Interviewer: The target is the abasic site processing protein from Flavobacteriaceae.

Target sequence: MYYKLSNTAELDRVENELNLHFKHPKIYETEKIINGFKENTVSIITSENPHIIDYGIWGILPMPFNDDWEAFQQVSNTLNINRADLQTNKWYKDAFLNRRCLIIITGFFTSFIKDGSVYPYLVYSPLKSTITLGGIYNILEDGFITCSPILSRANSFIRSIHNINSKMPLIINEAQREEWLDTNKKQDLDYFAYCSQQTELKGHPIAKEFYKNDIIYNSIPEPVNYEDLPLFN

Starting binder: MSEKAKRAIKRYTKALENLAEKVEKKIKKVEKEKGVDLSSLEDILDEAKEDIKLFAKQAKFMNAEMIYQEVYFIRSELKKLLNYLN

Folding the sequences together gives this model.
């Protein structure tokens, strides 16, 4: 499961790499560990407004919605969208057809089990550039956007550092971003999943305090050498 | 890991395996009765089966939160497939 994300790119870098401006640049903040269970906000590009960077609350909600976000997520947990949900759930399918988005990050976290120990990894682009995740969104009656990333089958790199399940976030590379956001075209999710698997990624082990939600310090995402793991580079 | 946790892992694994088998039988029945190609759903089921195998192998090393989240995710996927096919 992928319930934490990272976005450490400064505003200017994000705008330059995406060739877009933030709708509200003054409220942009970097965040080393974005916890999906905390009703946190992520930077997104929506299919409805594909030429501006907006904000969405992580954890897609159905439309209409008039309940409590935290109460809903405790029962339904929409922080990750499986491709099964896109085929079998009416309101997820509707969002996939009409309200695709790109979620802007710099990294995500995996879990690797070896010799009875669990090791967290931070995953990122080899160029340390921004990554855009394919997601879906809905708009609440008050105009707030809620969104969630889609999961697809993990590539060989992710499987080498994530052995708790067969999933990874759906990565939409630059060449596919325009097509992903174009809701007027029939979308082939298998094509996007294939392109996502071709993405070059790097990662390193991080501090095990990552698993302790009551311990938060800025160095958690920094590289850690564990004797039990291969050297990273 | 406690004995209660070990028993829970064994129970969860068996329940997930039984649910996956039920989904598989339902896919084959619908394909036969309606003459349709459900290969996309078979692929989703194969991913869920892989996730069950990983859970069975790795769950003894997980904490309670990780176990709950993984079981919830696999079970939810399989239940949604089964309901869709009904």

Designer: All structures and outcomes here are a structural model's predictions, plausible but not verified by measurement.

Interviewer: The binder's E47, on helix 2, forms salt bridges with the target's R83, R153 and K167. What does E47R do?

Designer: By the model, this variant is less likely to bind. It has no reliable placement on the target, but a positive charge is presumably repelled by that basic cluster.

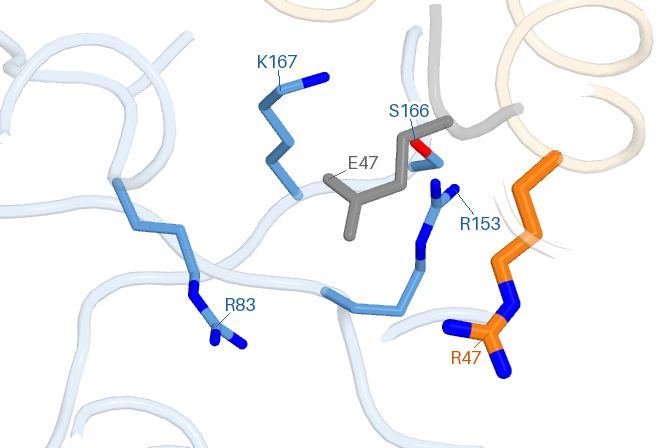
E47R is shown with target R83, R153, S166 and K167, with the old side chain gray, the new one orange and target residues blue. Here and below, any dashes link polar atoms that lie close in one sampled model; the text goes by what most predictions agree on, which may be fewer bonds.

Interviewer: And E47N, swapping those salt bridges' acid for a neutral amide?

Designer: Predicted binding becomes far less likely, and again the placement is uncertain. The cluster seems to need a negative partner, so E47 stays.

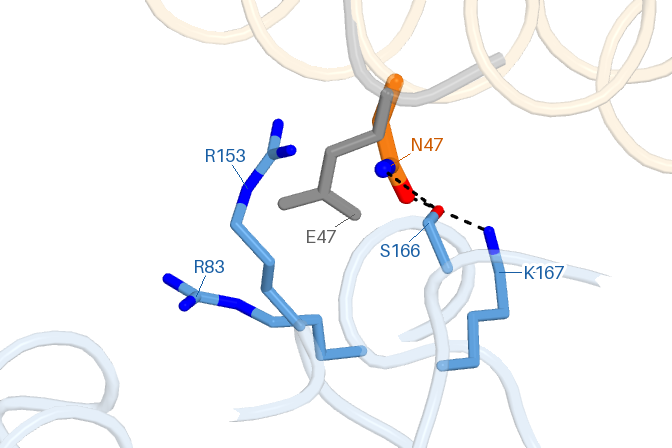
E47N is shown with target R83, R153, S166 and K167.

Interviewer: Farther along helix 2, Q58 rests against target I113. What about Q58N?

Designer: The model makes this variant far more likely to bind, and it becomes the incumbent. N58 keeps I113 and hydrogen-bonds to the backbone of target N163. Elsewhere, binder D43 pairs with target R83 and R153, and binder I44 meets target Q87. The shorter side chain may simply fit better.

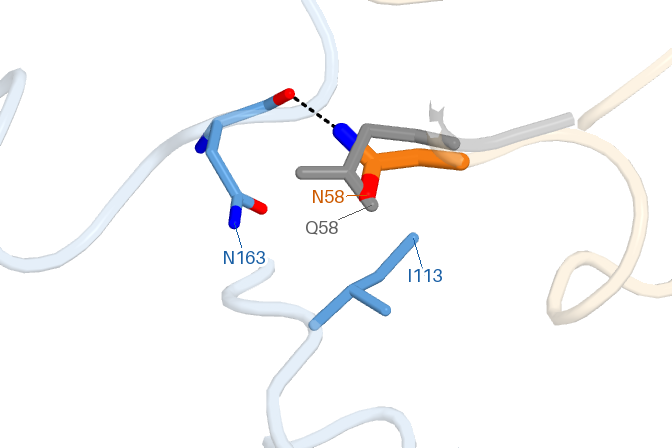
Q58N is shown with target I113 and N163.

Interviewer: E47 still bridges target R83, R153 and K167. How does the shorter acid, E47D, fare?

Designer: It is far less likely to bind, by the model. D47 holds R83 and R153 but misses K167. Binder D43 also loses its salt bridges, and binder E70 its hydrogen bond to target M1, so the cost may extend beyond position 47.

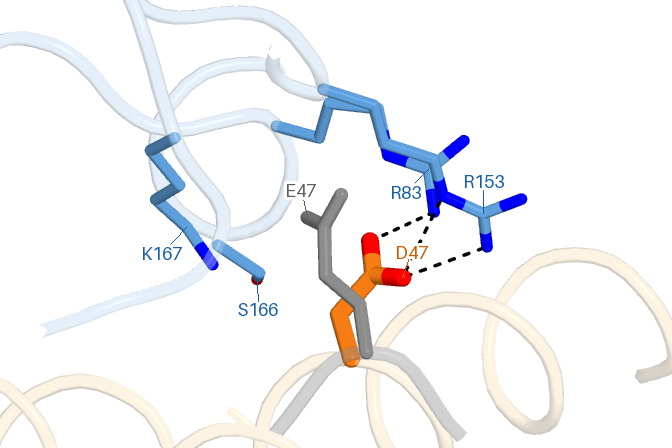
E47D is shown with target R83, R153, S166 and K167.

Interviewer: On helix 3, E70 touches target I164 and hydrogen-bonds to N165 and the M1 backbone. What happens with E70W?

Designer: The predicted chance of binding drops sharply. W70 lies against target I113 and I164 and bonds to the I164 backbone, but binder N58 loses its hydrogen bond and binder M66 comes away from target V118 and I164. The large ring probably crowds its neighbours.

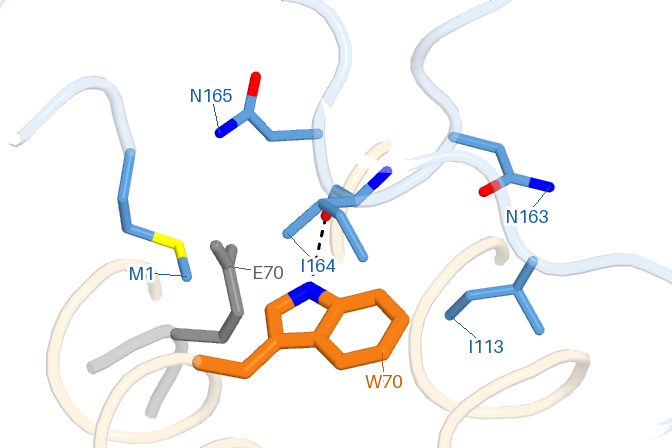
E70W is shown with target M1, I113, N163, I164 and N165.

Interviewer: K80, also on helix 3, has a salt bridge with target D85. And K80S?

Designer: This one is more likely to bind, by the model, and is the new incumbent. S80 hydrogen-bonds to D85. Binder S40, F73 and E77 gain contacts with target Q87, N80 and N82 respectively, while D43's salt bridges and I44's contact with Q87 disappear. A small residue may let helix 3 settle better.

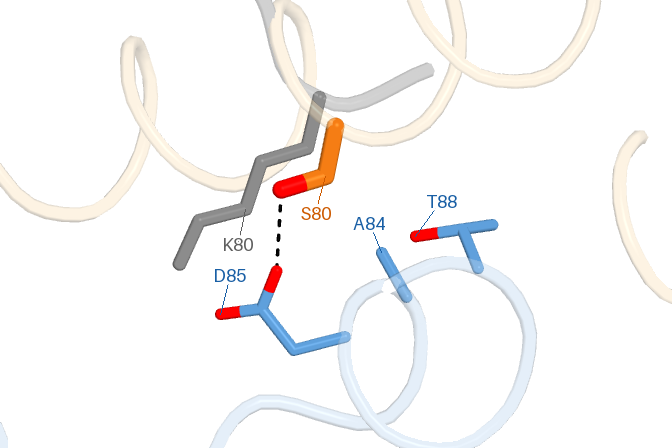
K80S is shown with target A84, D85 and T88.

Interviewer: N58 touches target I113 and bonds to the N163 backbone. What does N58D do?

Designer: The prediction hardly moves, so the incumbent stands. D58 keeps I113 but loses the hydrogen bond, which suggests that short length matters more here than that bond.

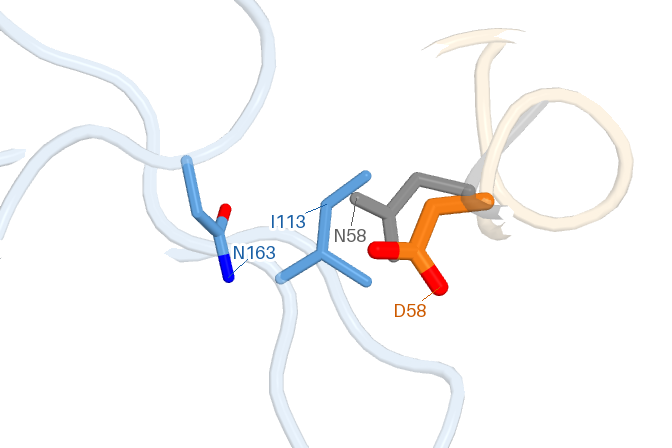
N58D is shown with target I113 and N163.

Interviewer: What about E70L, replacing the glutamate that contacts target M1, I164 and N165?

Designer: It is about as likely to bind, by the model, and is not kept. L70 gives up the hydrogen bonds and nestles against M1 and I164. The site apparently accepts a polar or greasy residue of moderate size.

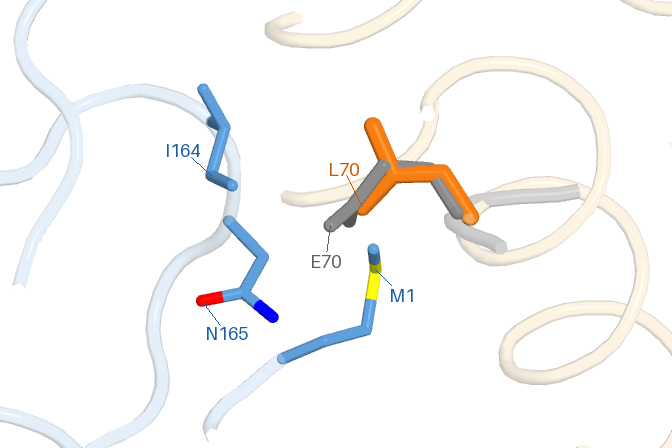
E70L is shown with target M1, I164 and N165.

Interviewer: With S80 in place, E47 still pairs with target R83, R153 and K167. What does E47D do now?

Designer: This time the modelled likelihood of binding is about level, and E47 stays. D47 again misses K167, but nothing is lost elsewhere. This incumbent already lacks D43's salt bridges, which may explain the difference. A change's cost can depend on its background.

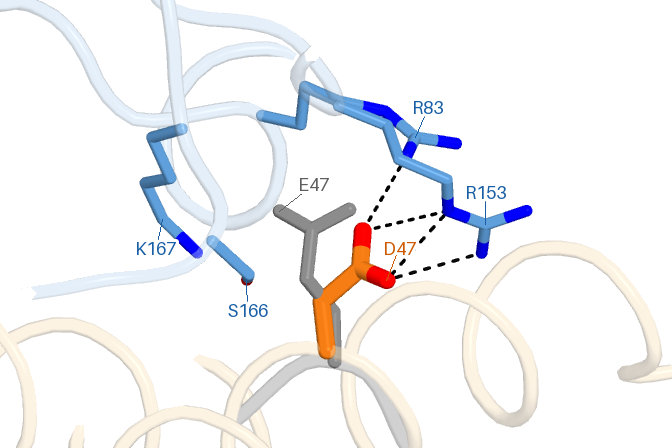
E47D is shown in the S80 background with target R83, R153, S166 and K167.

Interviewer: F73, on helix 3, sits among target M1, N80, N82, L151 and K167. How about F73L?

Designer: Binding is less likely, the model says. L73 retains only M1 and K167, and binder E70 and E77 lose contacts too. Leucine probably cannot fill the space that the ring occupies.

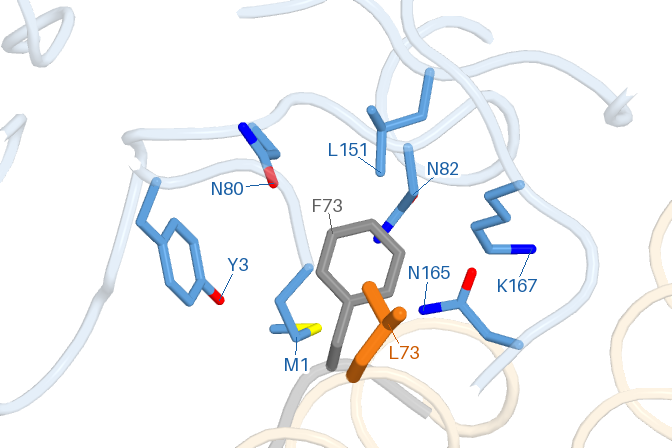
F73L is shown with target M1, Y3, N80, N82, L151, N165 and K167.

Interviewer: Q69, a turn earlier on that helix, leans on target Y3. What comes of Q69L?

Designer: The model finds it neither more nor less likely to bind, so Q69 stays. L69 reaches target F37 as well as Y3, while binder M66 and F73 lose touch with target V118 and K167 respectively. Gains and losses may cancel.

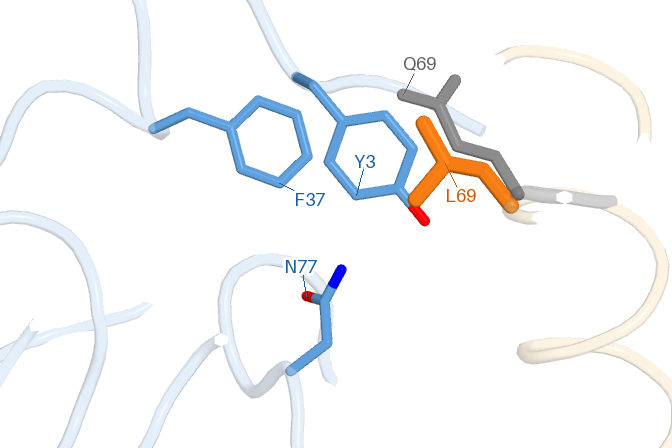
Q69L is shown with target Y3, F37 and N77.

Interviewer: And F73Y, adding a hydroxyl to the ring between target M1, N80, N82, L151 and K167?

Designer: Predicted binding is about as likely as before, and F73 remains. Y73 keeps all those partners except N80. Set beside leucine, this points to the aromatic ring as the useful feature.

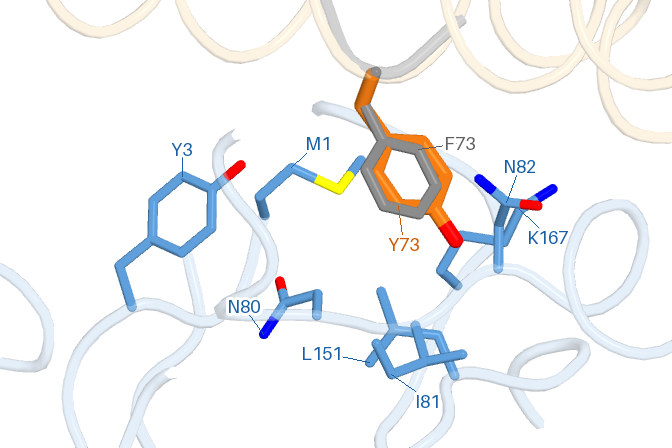
F73Y is shown with target M1, Y3, N80, I81, N82, L151 and K167.

Interviewer: The binder's E77, on helix 3, touches target N82 and forms a salt bridge with K167. What about E77A?

Designer: That variant is less likely to bind, by the model. A77 only grazes target N82 and D85, and binder I44, M66 and E70 shed contacts. Losing an acid beside K167 is a plausible cause.

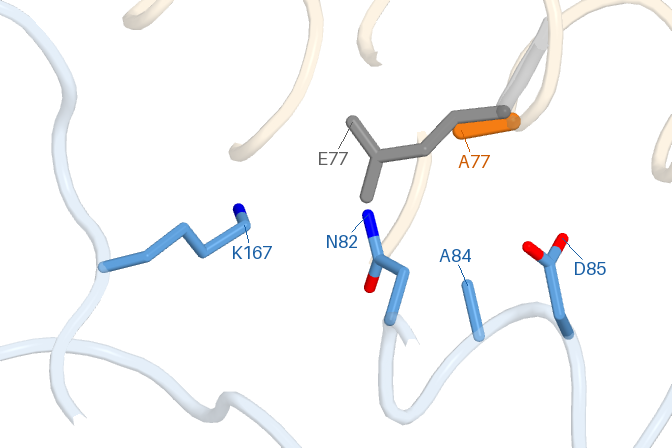
E77A is shown with target N82, A84, D85 and K167.

Interviewer: On helix 2, E50 pairs with target R159 and touches S166. What does E50Q do?

Designer: It leaves the predicted chance of binding much the same and is not adopted. Q50 loses R159 and just brushes S166. Binder E47 lets go of target R153, but binder D43 picks up R83 and R153, perhaps compensating.

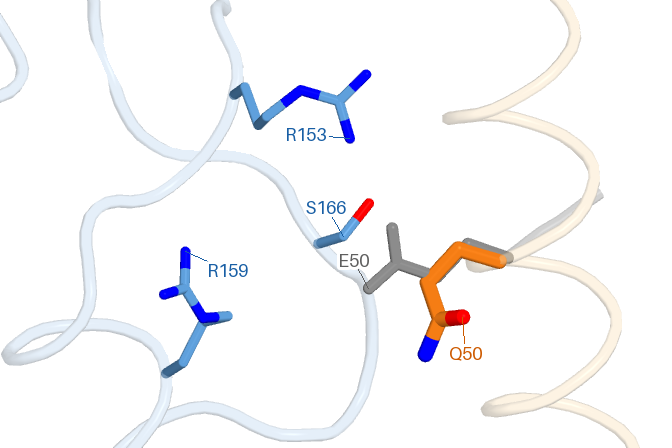
E50Q is shown with target R153, R159 and S166.

Interviewer: S80 hydrogen-bonds to target D85. And S80A?

Designer: By the model it is about equally likely to bind, so serine stays. A80 fits against target A84 and D85, and its backbone bonds to target T88. Smallness seems to count for more than the hydroxyl.

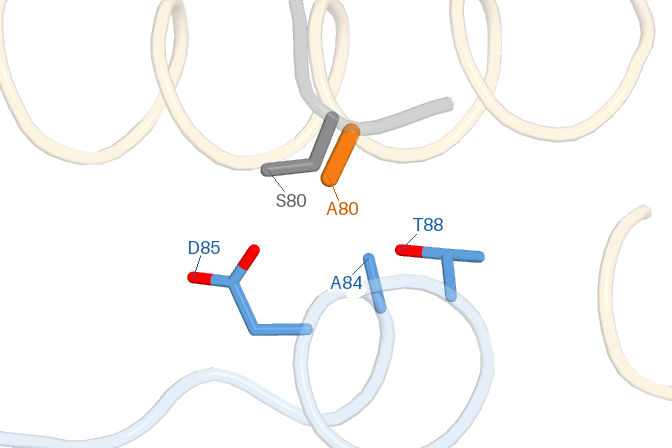
S80A is shown with target A84, D85 and T88.

Interviewer: What about Q69G, removing the side chain that rests on target Y3?

Designer: The model rates it more likely to bind, making it the incumbent. G69 scarcely meets target M1 and Y3, but binder E65, E70 and F73 gain contacts with target F37, N165 and I81 respectively, while S40 loses its bond to target Q87. Glycine usually destabilizes helices, yet here it may make room for a closer approach.

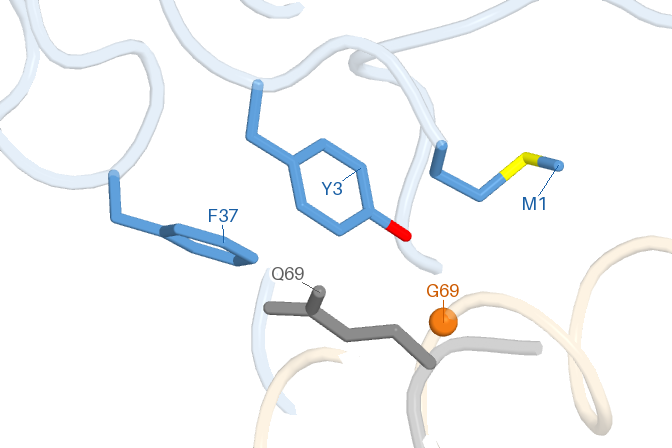
Q69G is shown with target M1, Y3 and F37.

Interviewer: D51, on helix 2, touches target N165, hydrogen-bonds to the side chain and backbone of S166, and pairs with K167. What happens with D51V?

Designer: It is far less likely to bind, by the model. V51 keeps only N165, and binder E47 and E50 lose their salt bridges to target R83 and R159 respectively. Valine offers neither charge nor side-chain hydrogen bonds, so this polar network probably loosens.

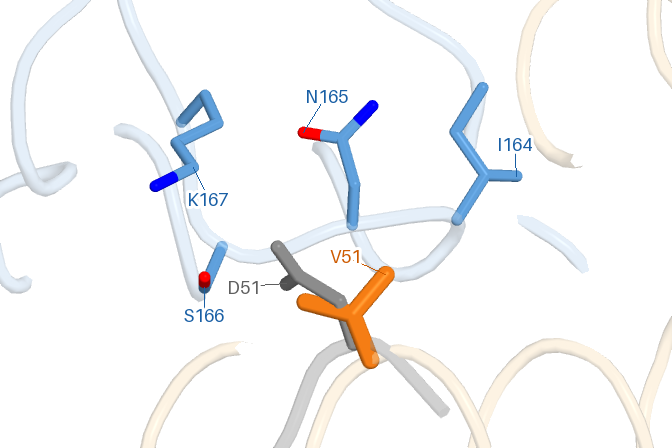
D51V is shown with target I164, N165, S166 and K167.

Interviewer: Which design comes out best?

Designer: The one carrying Q58N, K80S and Q69G. By the model it is far more likely to bind than the start, and its interface is confidently predicted.

Its sequence: MSEKAKRAIKRYTKALENLAEKVEKKIKKVEKEKGVDLSSLEDILDEAKEDIKLFAKNAKFMNAEMIYGEVYFIRSELKSLLNYLN

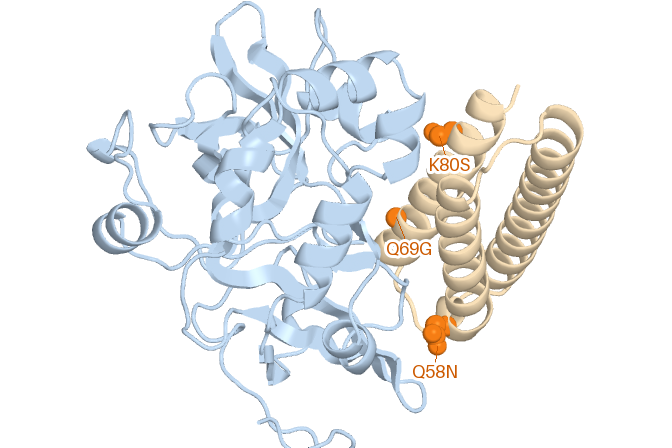
The final complex shows the target in pale blue, the binder in pale orange and the side chains that differ from the start as orange spheres.

Interviewer: So what does this target want from a binder?

Designer: The predictions favor acids facing its basic patch of R83, R153 and K167. On the binder, that means aspartate at 51, which also bonds to target S166, glutamate at 77, and an acid at 47, where glutamate is safer than aspartate. The charge at 50 appears dispensable.

They also favor an aromatic ring at binder position 73, against target M1, N82 and L151, and economy around it: a short asparagine or aspartate at 58, glycine at 69, serine or alanine at 80, and a medium-sized residue at 70. Binder L54, F61, M62 and M66 cover the surface around target I113, V118 and I164, though no variant tests them.

By these predictions, avoid a positive or neutral residue at 47, stripping the acid from 51 or 77, tryptophan's bulk at 70, and losing the ring at 73.